Nanobody replacements at a helical face of ribosomal protein bS20

The starting design is a 125-residue nanobody set against a mostly helical, arginine-rich face of bS20, a protein of the bacterial small ribosomal subunit. The structures and the effects on binding described here are computed estimates, presumably reasonable, and none has been measured.

Target: MPNHKSAEKRERQNKIRNAVNTSNRTRLRSQIRSLRSVIAAGNASEAQTVLSQTVSIIDKAVQKGVLHRNTAARHKARLTVRVNAIAAK

Starting nanobody: QVQLVESGGGSVQAGGSLRLSCAASGYTDGISIMGWFRQAPGKEREGVAALNTLFYDTYYADSVKGRFTVSLDNAKNTVYLQMNSLKPEDTALYYCAAALKDTEYWDDLSVYNYWGQGTQVTVSA

Co-folded model of the target and the binder:
Amino acid sequence: MPNHKSAEKRERQNKIRNAVNTSNRTRLRSQIRSLRSVIAAGNASEAQTVLSQTVSIIDKAVQKGVLHRNTAARHKARLTVRVNAIAAK
Amino acid sequence: QVQLVESGGGSVQAGGSLRLSCAASGYTDGISIMGWFRQAPGKEREGVAALNTLFYDTYYADSVKGRFTVSLDNAKNTVYLQMNSLKPEDTALYYCAAALKDTEYWDDLSVYNYWGQGTQVTVSA
Repeated sequence: MPNHKSAEKRERQNKIRNAVNTSNRTRLRSQIRSLRSVIAAGNASEAQTVLSQTVSIIDKAVQKGVLHRNTAARHKARLTVRVNAIAAK
Repeated sequence: QVQLVESGGGSVQAGGSLRLSCAASGYTDGISIMGWFRQAPGKEREGVAALNTLFYDTYYADSVKGRFTVSLDNAKNTVYLQMNSLKPEDTALYYCAAALKDTEYWDDLSVYNYWGQGTQVTVSA
């Protein structure tokens, strides 16, 4: 019954991948919240530092399949514009 | 599957406030956008406000900017619509909606995969 064993293995692997992806989305969401808090506070130096960390985490999320590349690029650009607007003041 | 349940509707006099809630259950990690729509009698359903659940961007119809605020409680998988300075023209059936794909077209009904039953808001002069 090779199809039975293969289906059982695929199901176990899918459950593990789903749990990891949920954890990865939660980490990304927390990082975005932190960056937005720093932006709201208006601290340009801190916002630039947290932006760099956030871009790294977004890029890792693409590598892990949590985000599509085009979606990630759009959001990185929007966050960068917001941070640069603070820094230009 | 995602299930959406609205609450918080009711009757209020003009100038008053209400807060709507939309509790999401099921596969909520897959939701990219939570939106609020409304439909007054004899009118088409229209977008009111929306929030990107991952990046926390918010969007508003011009008619509600400065009066309405959308927010998200991640722990409860609940999105809120705080409605201040209510006007009689805000009277409508308010719907919560969820989109699985991220999109800039937050007010396009066709991008939303799941809908709530709606909650009535009535604003008296």

Numbering runs sequentially along each chain, without an antibody scheme. The binder's CDR2 supplies most of the contact: Leu54, Phe55 and Tyr56 lie against the target's helices, Thr53 makes a backbone hydrogen bond to target Arg29, and Asp57 pairs with target Arg78 and Arg82. In CDR1, Asp29 reaches target Thr22 and Arg25, while in CDR3, Asp102 meets target Thr71, Arg74 and His75. Framework Asn74 rests on target Arg29. Each round modifies the current lead, initially this design, and is compared with it.

Round 1. D29P+F55Y+Y56F replaces the aspartate hydrogen-bonded to target Thr22 and Arg25, the phenylalanine against target Ile32, Ile58 and His75, and the tyrosine along target Arg29, Arg33 and Arg36. Predicted binding is much weaker, and the variant has no reliable placement. Proline could constrain CDR1, or a hydroxyl could be unwelcome among the isoleucines, but the effects cannot be separated.

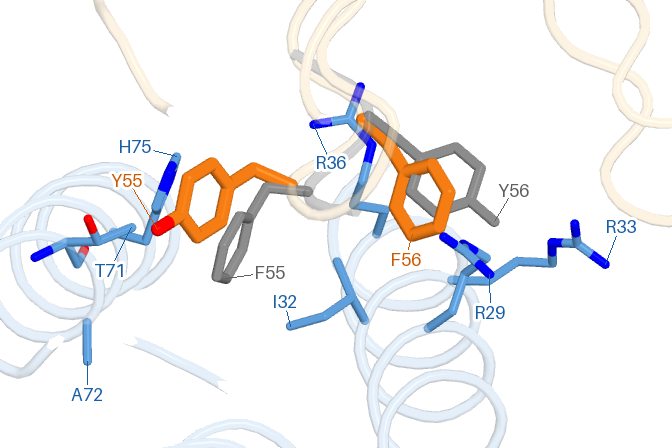
F55Y and Y56F overlaid on the earlier pose, with old side chains gray, new ones orange and target residues, including Ile32, Arg33 and His75, blue. In every panel, a dashed line is a polar contact in that particular model; some don't hold up in repeat predictions, and the text doesn't count them.

Round 2. L54Y changes the CDR2 leucine that rests on target Leu28 and Arg29. Predicted binding becomes much stronger, making this the current lead. The tyrosine keeps those contacts, extends to target Val66, and both lies against and hydrogen-bonds to target Arg25. Binder Asp29 also gains a salt bridge to target Arg29. In this setting, the ring's longer reach probably helps.

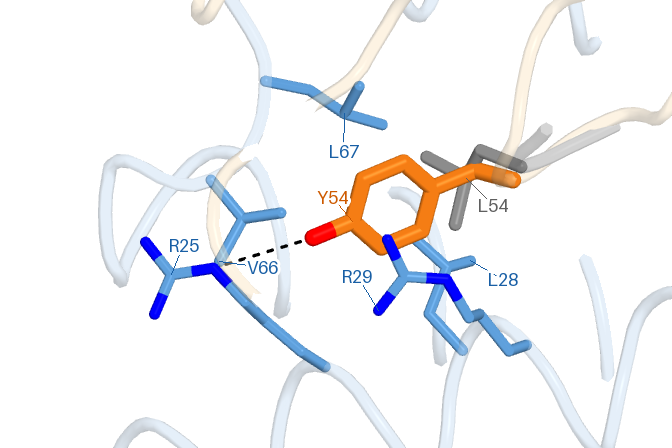
L54Y among target Arg25, Leu28, Arg29 and Val66.

Round 3. D29F removes the CDR1 carboxylate, now salt-bridged to target Arg25 and Arg29. The variant has stronger predicted binding and is carried forward. Phe29 lies across target Thr22, Arg25 and Arg29, and the backbone of binder Phe55 gains a hydrogen bond to target Arg36. Arginine offers a flat guanidinium group and an aliphatic stem, so ring packing plausibly makes up for the lost charge pairing.

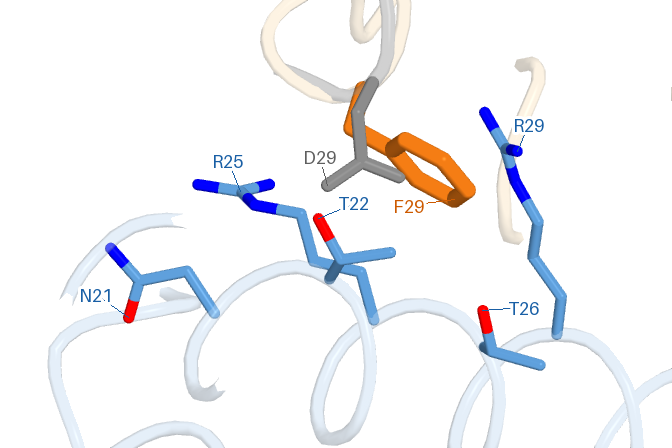
D29F beside target Thr22, Arg25 and Arg29.

Round 4. Y54I puts a branched aliphatic side chain where tyrosine covers target Arg25, Leu28 and Arg29. Predicted binding is weaker, so Tyr54 stays. Isoleucine touches only target Leu28, and binder Phe29 loses its packing on target Arg25. The two rings may support each other around that arginine.

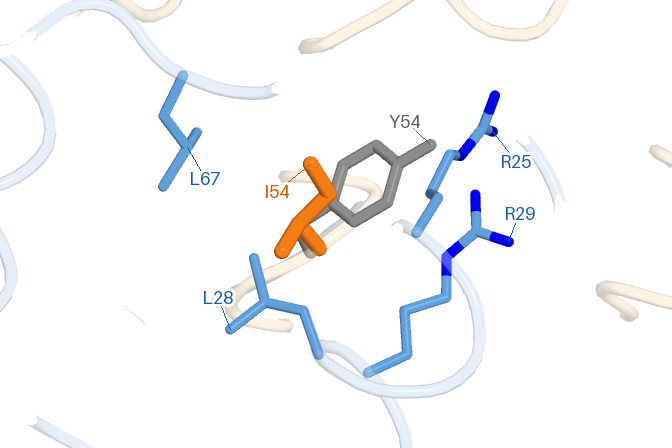
Y54I with target Arg25, Leu28 and Arg29.

Round 5. G30S+Y54I+D57H combines that replacement with changes to a CDR1 glycine lacking steady contacts and the CDR2 aspartate paired with target Arg78. Predicted binding is essentially unchanged, and the current lead stands. Ile54 now reaches target Leu28 and Arg29, and His57 rests on target Arg78. CDR1 gains backbone hydrogen bonds to target Arg25 and Arg29 while CDR2 loses those to Arg29 and Arg36, so gains and losses may cancel.

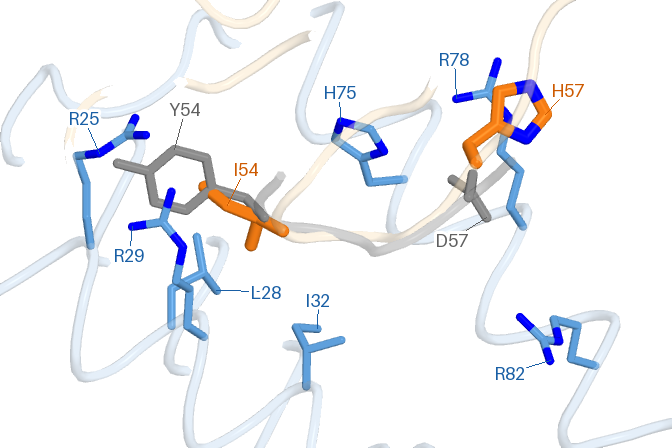
Y54I and D57H near target Leu28, Arg29 and Arg78.

Round 6. F29M+Y54T+Y56H exchanges the two rings contacting target Arg25 and Arg29, along with the tyrosine against target Ile32, Arg33 and Arg36. The result is much weaker predicted binding, with no dependable pose. Giving up so much aromatic surface at once may be the cause, though no single replacement can be blamed.

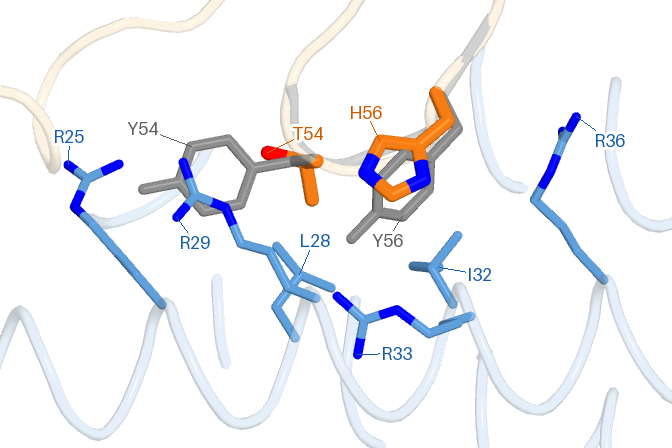
Y54T and Y56H overlaid on the earlier pose, near target Arg25, Arg29, Arg33 and Arg36.

Round 7. Y56M+D102Y alters that same tyrosine, which also hydrogen-bonds to target Arg33, and the CDR3 aspartate that touches target Thr71, pairs with Arg74 and hydrogen-bonds to His75. Predicted binding is again much weaker, and the docking is uncertain. Methionine cannot supply the hydroxyl, and a bulky neutral ring may suit the carboxylate's polar site poorly.

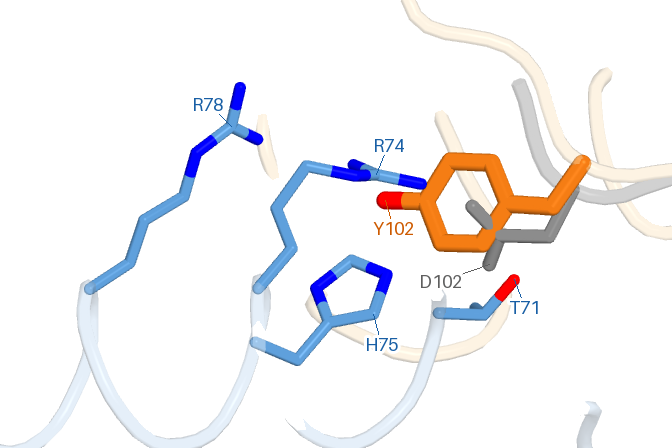
D102Y overlaid on the earlier pose, beside target Thr71, Arg74 and His75.

Round 8. F55L+E104V changes the CDR2 ring nestled among target Leu28, Ile32, Ile58, Leu67 and His75, plus a CDR3 glutamate that only grazes target Arg74. Much weaker predicted binding follows, without a settled interface. Leucine may underfill the hydrophobic pocket, although removing an acid near an arginine could also contribute.

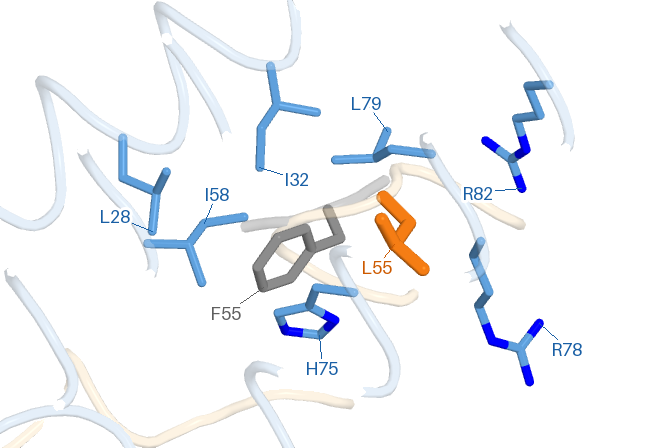
F55L with target Leu28, Ile32, Ile58 and His75.

Round 9. Y27R+F55T replaces a CDR1 tyrosine in marginal contact with target Arg25, and again the phenylalanine in the pocket. The complex cannot be placed with confidence, and predicted binding is much weaker. Threonine is small and polar for this pocket, and arginine brings positive charge toward a positive surface; either could be responsible.

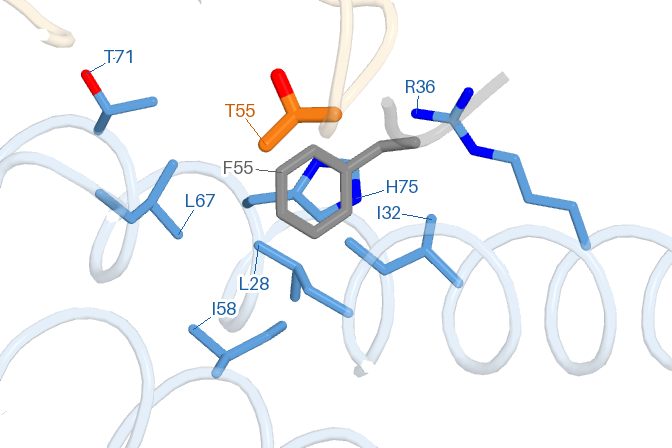
F55T with target Leu28, Ile32, Ile58 and Leu67.

Round 10. G30S alone adds a side chain at a CDR1 position that has no persistent contact with the target. Predicted binding comes out weaker, so the glycine remains. Serine makes no lasting contact either, and the interface offers no explanation. The loop may benefit from glycine's backbone freedom.

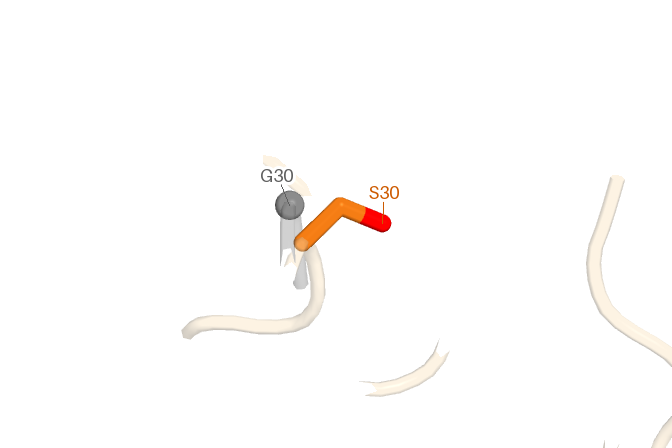
G30S, with no target residue close enough to be drawn.

Round 11. D57H alone replaces the aspartate salt-bridged to target Arg78. This makes predicted binding much weaker, and the round 3 design remains the current lead. Histidine lies against the arginine, but binder Thr53 and Phe55 lose their backbone hydrogen bonds to target Arg29 and Arg36, and binder Asp102 stops packing on target His75. In this background, the salt bridge may help seat CDR2.

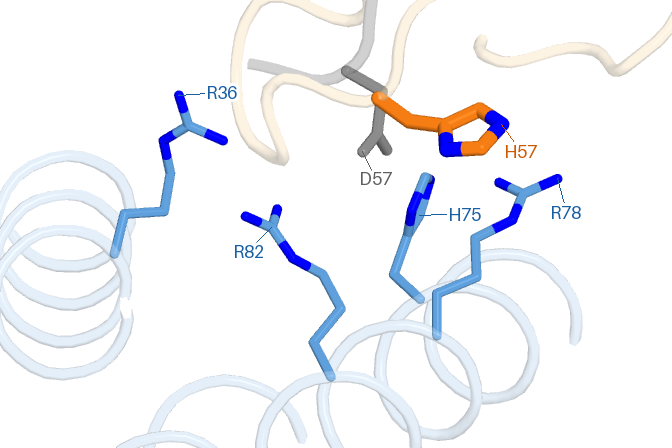
D57H near target His75, Arg78 and Arg82.

Round 12. F29D+Y54I+D57H changes the rings at target Arg25 and Arg29 together with the aspartate at target Arg78. Predicted binding is stronger, and the variant becomes the current lead. Ile54 covers target Leu28 and Arg29, and His57 both packs against and hydrogen-bonds to target Arg78. The backbones of binder Asp29 and Ile31 bond to target Arg25 and Arg29, and binder Ser32 bonds to Arg25. Since Y54I and D57H each weaken predicted binding alone, the gain seems to belong to the combination, perhaps through a reseating of CDR1.

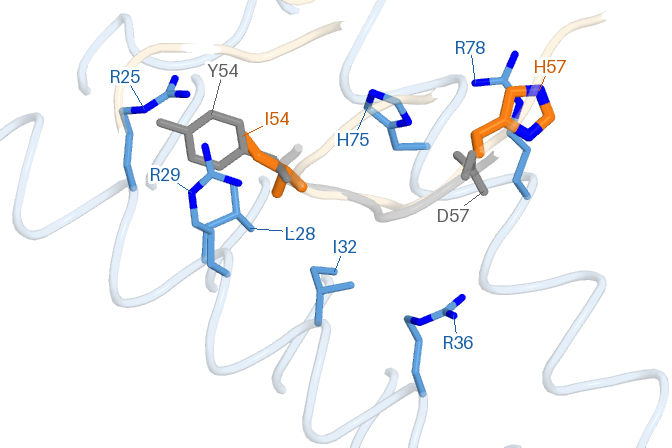
Y54I and D57H among target Leu28, Arg29, His75 and Arg78.

Round 13. S32Y+Y105D replaces the CDR1 serine hydrogen-bonded to target Arg25 and a CDR3 tyrosine with no regular target contact. With stronger predicted binding, this pair is carried forward. Tyr32 lies on target Arg25 and hydrogen-bonds to the backbone of target Val66, much the region that Tyr54 once reached. Binder Tyr27 and Asp29 gain polar contacts with target Arg25, and binder Asp102 with target Thr71. Asp105 makes no steady contact, but its charge may suit this basic target, so the credit cannot be assigned.

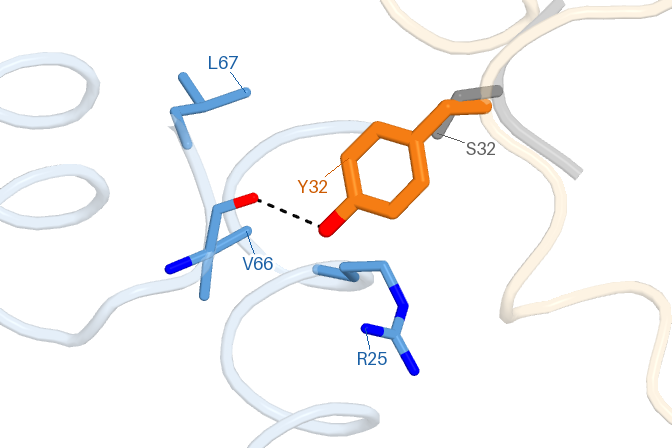
S32Y beside target Arg25, Val66 and Leu67.

Round 14. H57D returns aspartate to the position where histidine rests on target Arg78. Predicted binding is much weaker, and His57 is kept. The salt bridge to target Arg78 reappears, but the pose shifts, and the binder loses its Asp29 salt bridge to target Arg25 and the hydrogen bonds from Thr53 to target Arg29 and from Asp102 to target Thr71. Taken with round 11, this suggests that the preferred residue here depends on how the rest of the binder sits.

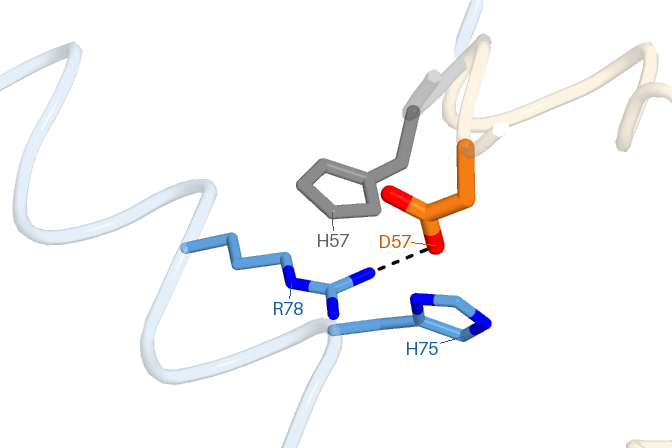
H57D near target His75 and Arg78.

Round 15. Y27W+G30R+F55Y changes the tyrosine hydrogen-bonded to target Arg25, the glycine that brushes the same arginine, and the pocket phenylalanine, which now also reaches target Leu79. No convincing pose emerges, and predicted binding is much weaker. A lost hydroxyl bond, added positive charge and a polar group in the pocket are all possible causes.

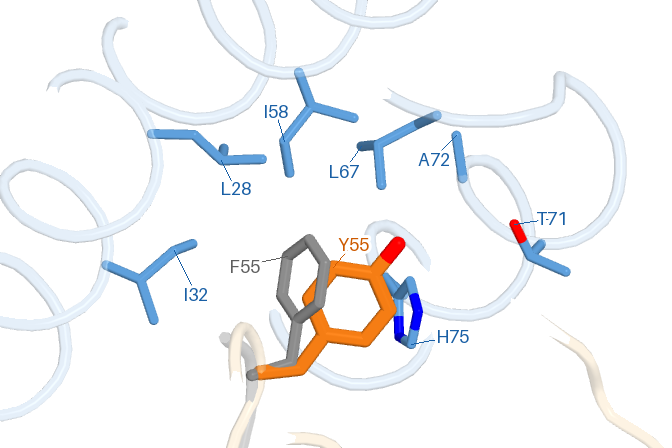
F55Y overlaid on the earlier pose, among target Leu28, Ile32, Ile58 and His75.

Round 16. D102N swaps an amide for the CDR3 carboxylate, which touches target Leu67 and hydrogen-bonds to target Thr71 and His75. Predicted binding turns much weaker, so Asp102 stays. Asparagine retains only the contact with target Leu67. Binder Asn52 picks up a hydrogen bond to target His75, but binder Phe55 leaves target Leu28 and binder Thr53 loses its backbone bond to target Arg29. As the two side chains are nearly the same size, charge and hydrogen-bond acceptance probably matter here.

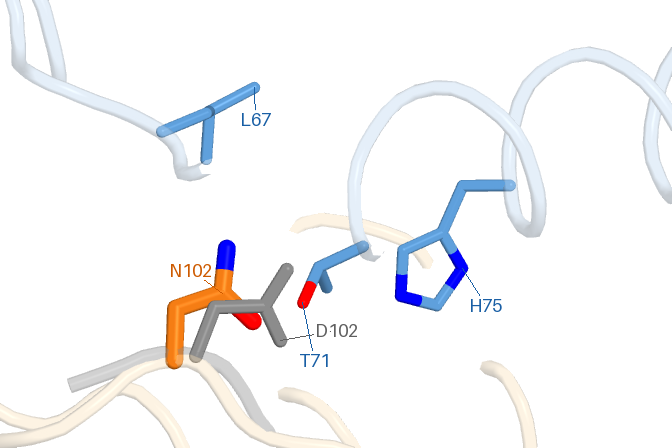
D102N with target Leu67, Thr71 and His75.

The best design overall comes from round 13 and differs from the start by S32Y+L54I+D57H+Y105D. Its interface is confidently modelled, and its predicted binding is much stronger than the starting nanobody's.

Final nanobody: QVQLVESGGGSVQAGGSLRLSCAASGYTDGIYIMGWFRQAPGKEREGVAALNTIFYHTYYADSVKGRFTVSLDNAKNTVYLQMNSLKPEDTALYYCAAALKDTEDWDDLSVYNYWGQGTQVTVSA

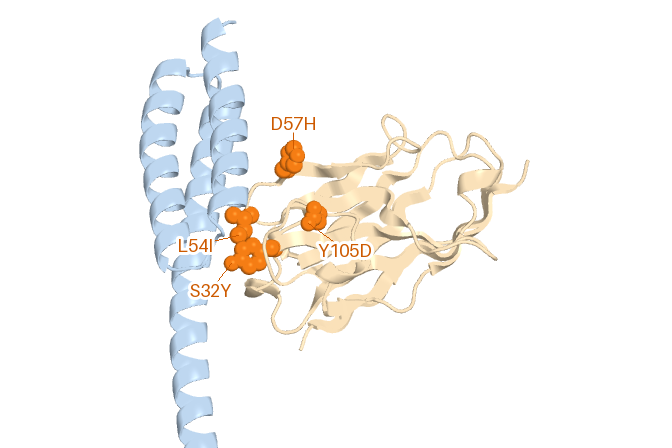
The final complex, with the target pale blue, the binder pale orange and side chains that differ from the start as orange spheres.

For this target, the predictions favor a hydrophobic center with acidic and aromatic side chains around it. Binder Phe55 fills the pocket formed by target Leu28, Ile32, Ile58, Leu67, His75 and Leu79, with Ile54 alongside and Tyr56 on target Arg36. Every variant that alters Phe55 or Tyr56 has much weaker predicted binding, though each carries other replacements too. Target Arg25 and Arg29 are met by binder Asp29, Tyr27 and backbone hydrogen bonds, and a tyrosine reaching from target Arg25 toward Val66 appears useful from either position 54 or 32. In CDR3, the predictions favor a carboxylate at 102 for target Thr71 and His75, while Glu104 pairs with target Arg74 and Arg78.

The predictions argue against neutralizing binder Asp102, replacing Gly30 and, less certainly, adding arginine to CDR1. Binder positions 29, 54 and 57 are best chosen together: Phe29 with Tyr54 favors Asp57, whereas the final arrangement of Asp29, Tyr32 and Ile54 favors His57, even at the cost of a salt bridge.